# Designing a nanobody against archease

The target is the bacterial protein archease: MKKYEIFDHTADMGVRVFGRTVEEVFVNAAYALFDQWTDLRKVRKQISQEISIRGSDREDLLIRWLGELLFLGESRGFLFKEFTIRRLDSTSLRAIARGEIFDPSRHSFKTEIKAVTYHQVEVKEVDGKWEGRVIFDI

The starting nanobody, numbered sequentially along its chain: QVQLQESGGGLVQAGGSLRLSCAASGTIKDIRYSGWYRQAPGKERELVAGIFPSGYIVYADSVKSRFTISRDNAKNTVYLQMNSLKPEDTAVYYCAAGLRSSVGNAYWGQGTQVTVSS

In silico complex, binder last:
């Protein structure tokens, strides 16, 4: 089962995310974010960052989750490649993100992502599995 | 399109201090990350200190508490204050800059020699 696929959305980037559980959708959405941003083959798992998020519903949580990860990347140079959900309910998320601090001698960036948008965000169950949809502003 | 110019290197006795400067020109409003790296003969280039957009700072363990990175946005200049210098700090010091969220491509200065004599 593929983790995600890209679809065109005007000047933005659309991402459809797949998972067997809603937790897996959140994991695979985070993976998609960083997989567009950098070459994950060059990212090592040297640090861990604990993340706690509250939101009003699953869609809000998804956007806030991806927004926090983007913020950490932009503001503190974190490049994450692996994600573990510790707890996820309809209004809260606790997770661990693993990766390393950006190093210009080893890392380069592919697609710049300016923002994670609420536009057309969706998290739904389909035939016993889960799907997500997120639009990235590029 | 970013150009980086290092200055402030030289010869100094152990225990002394130097301040390195890295002046940026060109499309500088896109710079998000700035950092100092060093390379001693026969060694790989290593991080010394880096500063991110939030003001978040990282230091190599070997220079922690002795070196301070700072940024003057009005002058588009990043500094490395190096105190309590040791012979093992001898290296060519390079300034690096990354653009926007992170580096698409890093820009590097040409380097400035720091030599610490015992």
């Amino acid at each position: 089962m593929k983790k995600y696929e890209i679809f065109d959305h005007t000047a933005d980037m659309g991402v459809r995310v797949f998972g067997r559980t809603v937790e897996e959708v959140f994991v695979n959405a985070a993976y998609a974010l960083f997989d567009q941003w950098t070459d994950l083959r060059k990212v090592r798992k040297q640090i861990s960052q604990e993340i706690s998020i509250r939101g009003s519903d699953r869609e809000d949580l998804l956007i806030r989750w991806l927004g926090e990860l983007l913020f950490l990347g932009e503001s503190r140079g974190f490049l994450f490649k692996e994600f573990t959900i510790r707890r996820l309910d309809s209004t809260s998320l606790r997770a661990i993100a693993r990766g390393e601090i950006f190093d210009p001698s080893r890392h380069s960036f592919k697609t710049e992502i300016k923002a994670v948008t609420y536009h057309q965000v969706e998290v739904k169950e389909v035939d016993g599995k889960w799907e997500g949809r997120v639009i990235f502003d590029i | 399109q970013v150009q980086l110019q290092e200055s402030g290197g030289g010869l100094v006795q152990a225990g002394g201090s130097l301040r390195l400067s890295c002046a940026a020109s060109g499309t500088i409003k896109d710079i998000r990350y700035s950092g100092w790296y060093r390379q001693a003969p026969g060694k790989e280039r290593e991080l010394v200190a880096g500063i991110f957009p939030s003001g978040y700072i990282v230091y190599a363990d070997s220079v922690k508490s002795r070196f301070t990175i700072s940024r003057d946005n009005a002058k588009n200049t990043v500094y490395l204050q190096m105190n309590s210098l040791k012979p093992e700090d001898t290296a060519v010091y390079y300034c690096a800059a990354g653009l926007r969220s992170s580096v698409g491509n890093a820009y590097w200065g040409q380097g400035t020699q720091v030599t610490v004599s015992s």

Every structure and outcome here is a computed prediction, with nothing measured at the bench.

## Round 1: Y33N

What happens when the binder's Tyr33, in CDR1, becomes a smaller asparagine? The swap is predicted to destabilize the complex. Neither version settles into a reliable pose, so contacts cannot say why. The starting sequence remains the template, the best design so far.

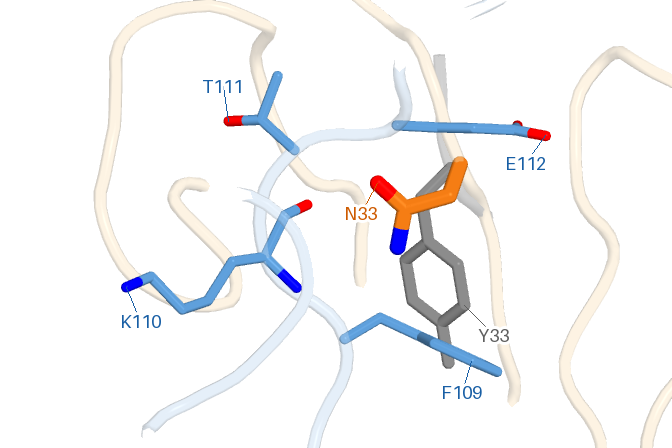
Y33N near target Phe109 to Glu112, with the old binder laid onto the new pose, the old side chain gray, the new one orange and target residues blue. The close-ups each come from a single predicted structure, whose polar contacts are dashed; the text counts only contacts that most of the models share.

## Round 2: G98T+S101G

Can CDR3 trade a glycine for threonine and a serine for glycine? By the model, this pair is more likely to bind, and it becomes the template. A definite pose emerges: binder Thr98 rests against target Phe102, and Gly101 hydrogen-bonds through its backbone to target Glu112. Either swap, or both, could be responsible.

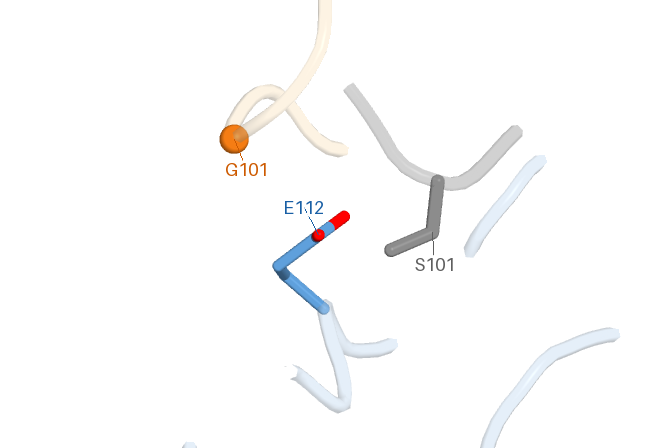
S101G beside target Glu112, with the old binder laid onto the new pose.

## Round 3: V58I+V103P

What about a larger side chain in CDR2 and a rigid proline in CDR3? Together they are predicted to boost binding, and both stay. Binder Ile58 only grazes target Ile101, as valine did. Pro103 keeps valine's contact with target Lys110 but not Thr111, and binder Arg32 loses its salt bridge to target Glu112. These contacts do not explain the gain.

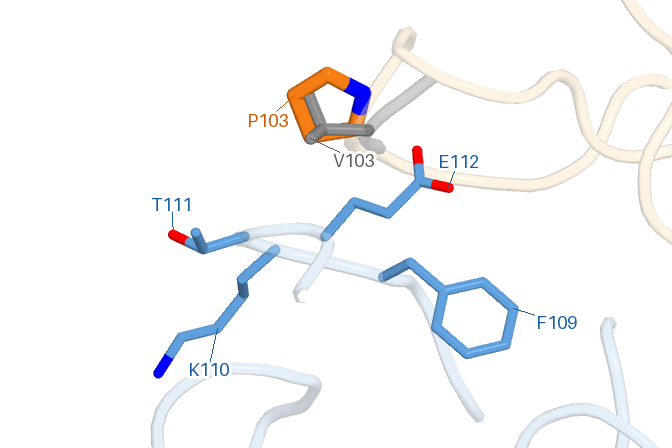
V103P with target Phe109, Lys110, Thr111 and Glu112.

## Round 4: A96Q

Is there room for glutamine at the base of CDR3? The model makes this variant less likely to bind, so Ala96 stays. Both side chains touch target Pro104, but binder Ala106 now loses that contact, and binder Gly104 loses its backbone hydrogen bond to target Phe109. The longer side chain may displace the loop.

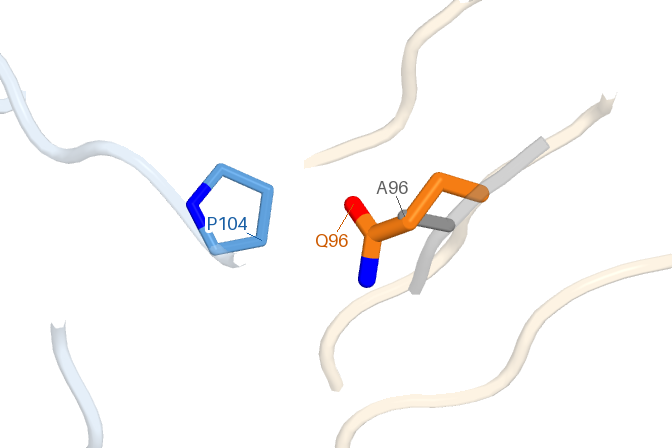
A96Q beside target Pro104.

## Round 5: P53G+N105T

Suppose CDR2 gives up a proline while CDR3 takes a threonine: what follows? Predicted binding is essentially unchanged, and the template stands. Binder Pro53 brushed target Glu74 and Asn105 brushed target Ser108, while neither replacement makes lasting contact. Binder Arg32 regains its bridge to target Glu112, without a net benefit.

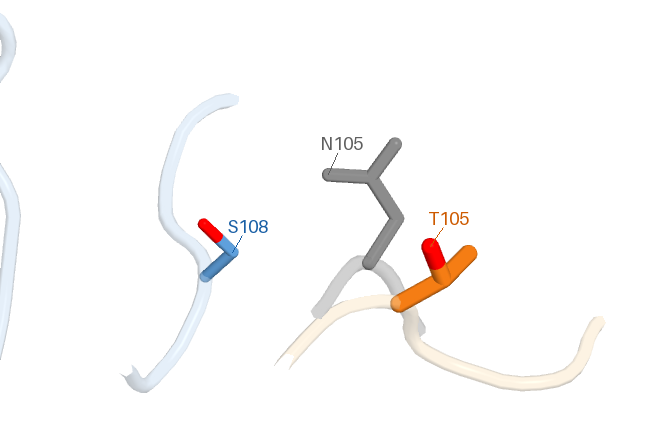
N105T near target Ser108.

## Round 6: G104P

Can proline replace the glycine at CDR3 position 104? It is predicted to destabilize the complex severely and is dropped. Binder Gly104 pairs backbone to backbone with target Phe109, whereas the variant has no dependable pose. Proline lacks an amide hydrogen and restricts backbone angles, and either could spoil that pairing.

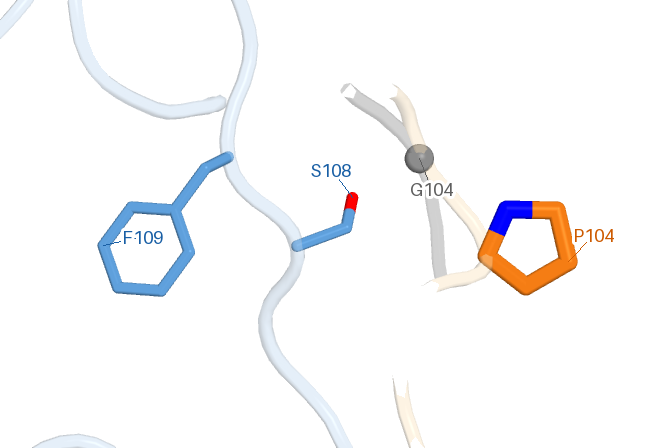
G104P with target Ser108 and Phe109.

## Round 7: A106T

What does threonine do in place of Ala106, late in CDR3? It is predicted to stabilize the complex and joins the template. Like alanine, it lies against target Pro104. Elsewhere, binder Ile58 settles onto target Ile101 and binder Ser102 hydrogen-bonds to the target's Glu112 backbone, while binder Ala96 and Pro103 lose their packing. The branched side chain may seat the loop more favorably.

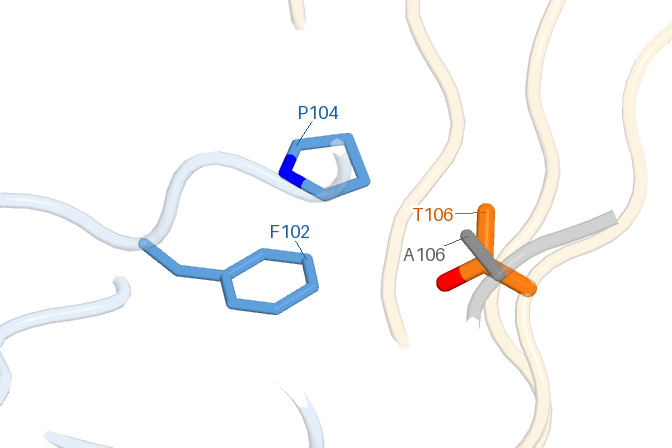
A106T with target Phe102 and Pro104.

## Round 8: R32L+Y56E

How do leucine in CDR1 and glutamate in CDR2 fare? The pair is far less likely to bind, by the model, and is discarded. Binder Arg32 had formed a salt bridge with target Glu74 and leaned on Phe109, while binder Tyr56 lay against target Arg76. No reliable pose survives. Glutamate might seem a natural partner for Arg76, but the paired swaps hide its individual effect.

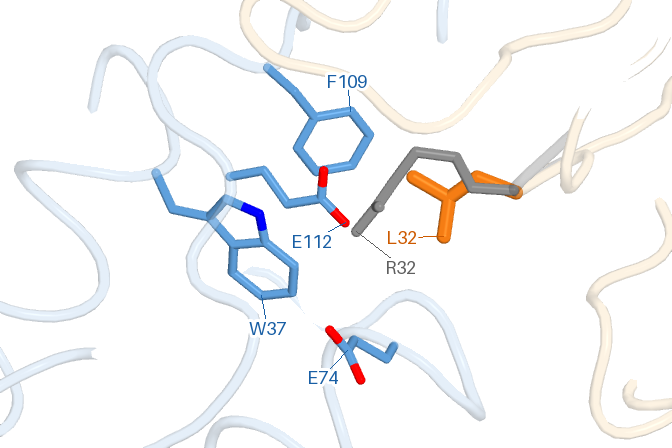
R32L with target Trp37, Glu74, Phe109 and Glu112.

## Round 9: G104P

Does this proline behave differently with Thr106 in the template? It is again predicted to diminish binding, though less drastically, and Gly104 stays. The proline packs against target Phe109 and Glu112, and binder Arg32 reaches target Trp37. However, the backbone bond to Phe109 disappears, along with the bonds from binder Gly101 and Ser102 to Glu112. Packing apparently cannot replace those hydrogen bonds.

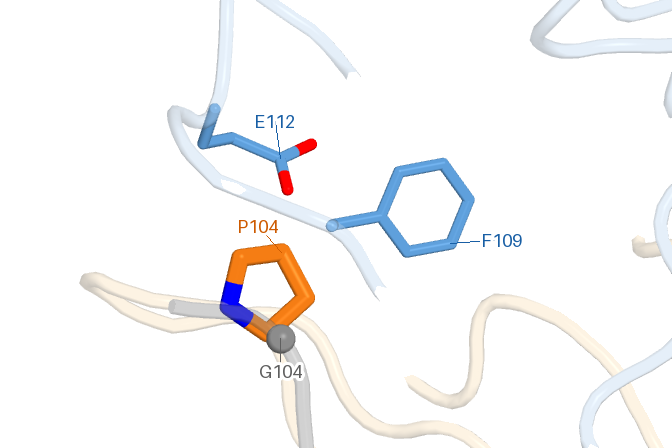
G104P with target Phe109 and Glu112.

## Round 10: Y33D+S102T

What if CDR1 takes an aspartate and CDR3 a threonine? Predicted binding is sharply diminished, so neither is kept. Binder Tyr33 had covered target Phe102 and Pro104, and binder Ser102 had bonded to the target's Glu112 backbone. Now the pose is uncertain. A charge would suit that nonpolar patch poorly, although the threonine may also contribute.

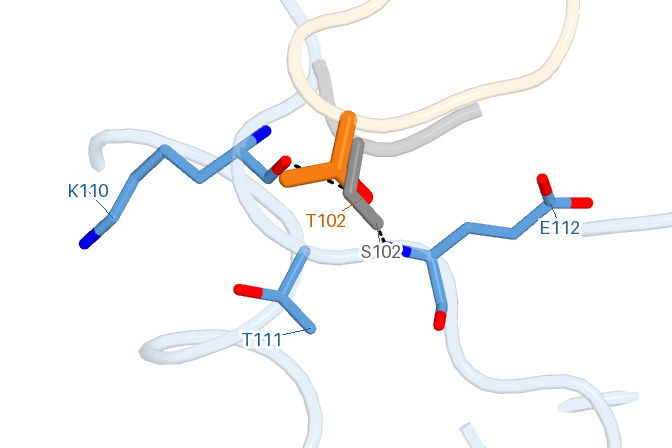
S102T with target Lys110, Thr111 and Glu112.

## Round 11: N105T

How does this CDR3 swap do alone? It is predicted to destabilize the complex greatly, and Asn105 remains. Neither residue holds a steady contact with the target. Yet binder Thr98 leaves target Phe109, Ile58 leaves target Ile101, and Ser102 loses its bond to target Glu112, although Pro103 returns to target Lys110. The effect is probably indirect, through loop shape.

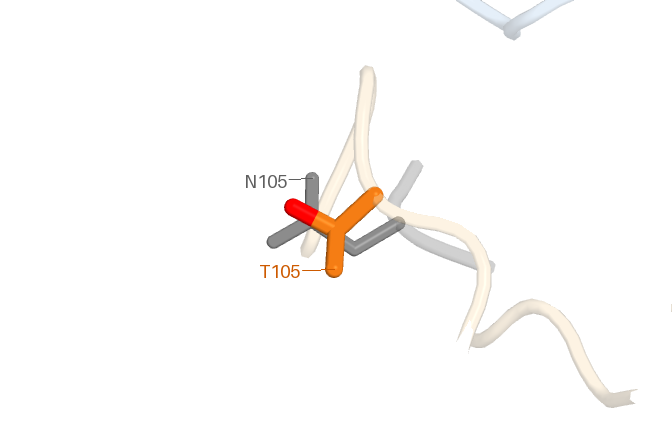
N105T, with no target residue close enough to draw.

## Round 12: Y33N

What does asparagine at CDR1 position 33 do in the current template? The model finds it much less likely to bind, so tyrosine stays. Tyr33 spans target Phe102 and Pro104, but asparagine reaches only Phe102. A broad ring seems to suit this surface better than a short polar group.

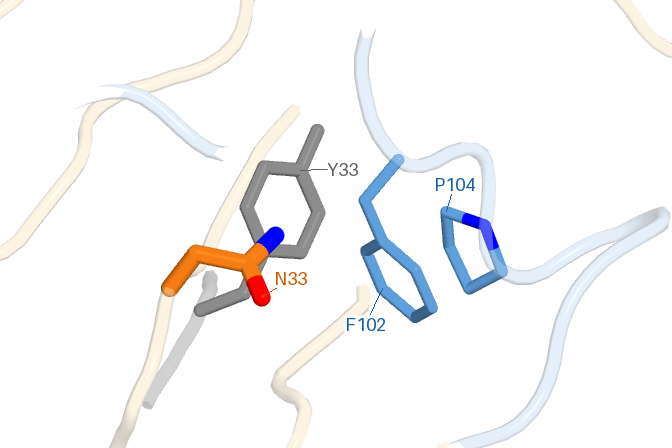
Y33N with target Phe102 and Pro104.

## Round 13: P53G

And the CDR2 glycine by itself? It is predicted to boost binding and enters the template. Proline's faint touch on target Glu74 goes, as does binder Ile58's packing on target Ile101, while binder Arg32 gains contact with target Trp37. Flexibility may let the loops settle better. In round 5, N105T may have masked this benefit, though the template differed.

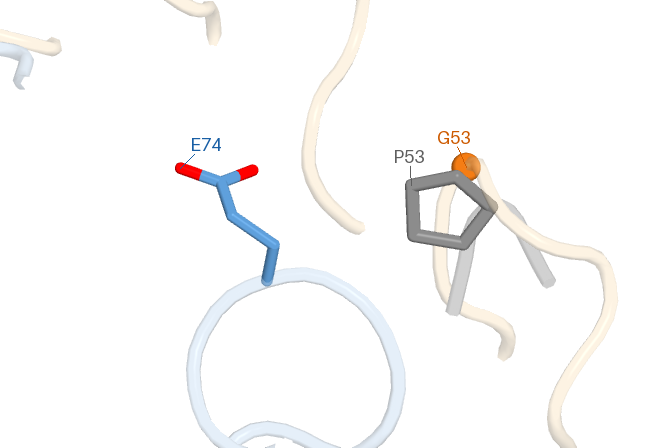
P53G near target Glu74.

## Round 14: R32Y

Can tyrosine stand in for the charged Arg32 of CDR1? The swap is predicted to stabilize the complex and is carried forward. Arginine touched target Trp37 and Phe109 and formed a salt bridge with Glu74. Tyrosine hydrogen-bonds to the target's Gly73 backbone and packs against Glu74, Phe102 and Phe109. Its ring and hydroxyl seem to outweigh the loss of both that bridge and one between binder Arg100 and target Glu112.

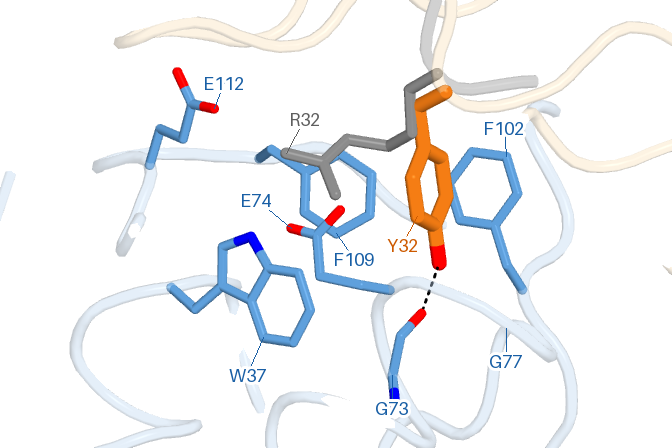
R32Y with target Trp37, Gly73, Glu74, Gly77, Phe102, Phe109 and Glu112.

## Round 15: T98S

What changes if Thr98 in CDR3 sheds its methyl group? By the model, the design is about as likely to bind, and Thr98 is retained. Serine keeps threonine's contact with target Phe102 but not Phe109, and binder Gly101 loses its bond to target Glu112. Those two contacts appear dispensable here.

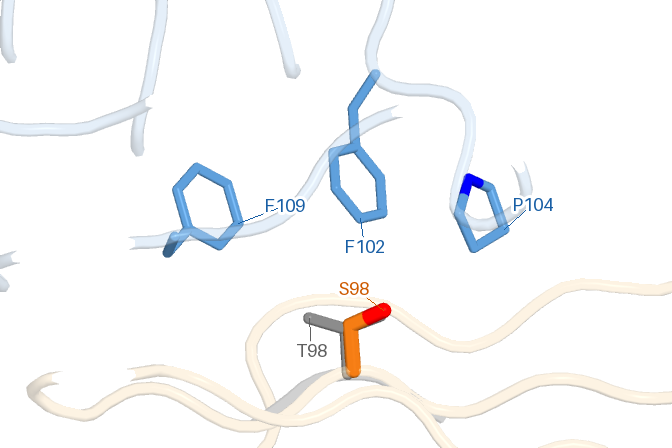
T98S with target Phe102, Pro104 and Phe109.

## What this target asks of a binder

Where does that leave us? The best design is the round 14 template, carrying R32Y+P53G+V58I+G98T+S101G+V103P+A106T. It has a confidently predicted interface and, by the model, is far more likely to bind than the start.

Its sequence: QVQLQESGGGLVQAGGSLRLSCAASGTIKDIYYSGWYRQAPGKERELVAGIFGSGYIIYADSVKSRFTISRDNAKNTVYLQMNSLKPEDTAVYYCAATLRGSPGNTYWGQGTQVTVSS

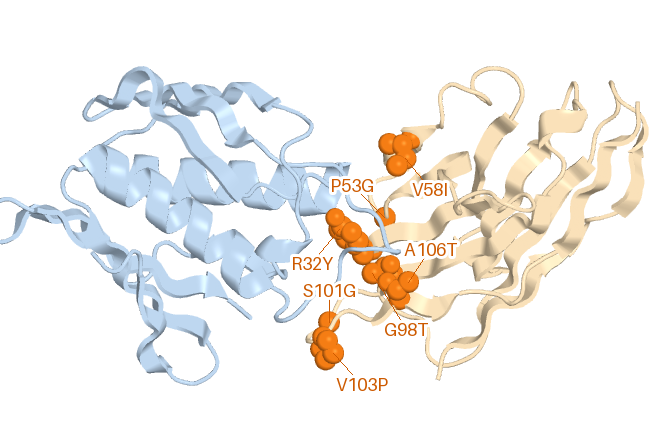
The final complex, with the target pale blue, the binder pale orange and side chains that differ from the start as orange spheres.

The predictions favor aromatic cover for the target's loop residues Phe102, Pro104 and Phe109. Binder Tyr32 and Tyr33 supply it, joined by framework Tyr37 and Trp108, while a small threonine or serine serves at position 98. Along the target's helix, binder Phe52 and Tyr56 pack against Arg76, Ser54 bonds to the Ser75 backbone, and Arg100 pairs with Glu74.

They also favor a CDR3 that hydrogen-bonds to the target's loop, with Gly104 meeting Phe109 and Gly101 and Ser102 meeting Glu112. Asparagine at binder position 105, threonine at 106 and glycine at CDR2 position 53 seem to help indirectly. The binder swaps to avoid, on these predictions, are short polar residues at 33, glutamine at 96, proline at 104, threonine at 105 and the pair R32L+Y56E.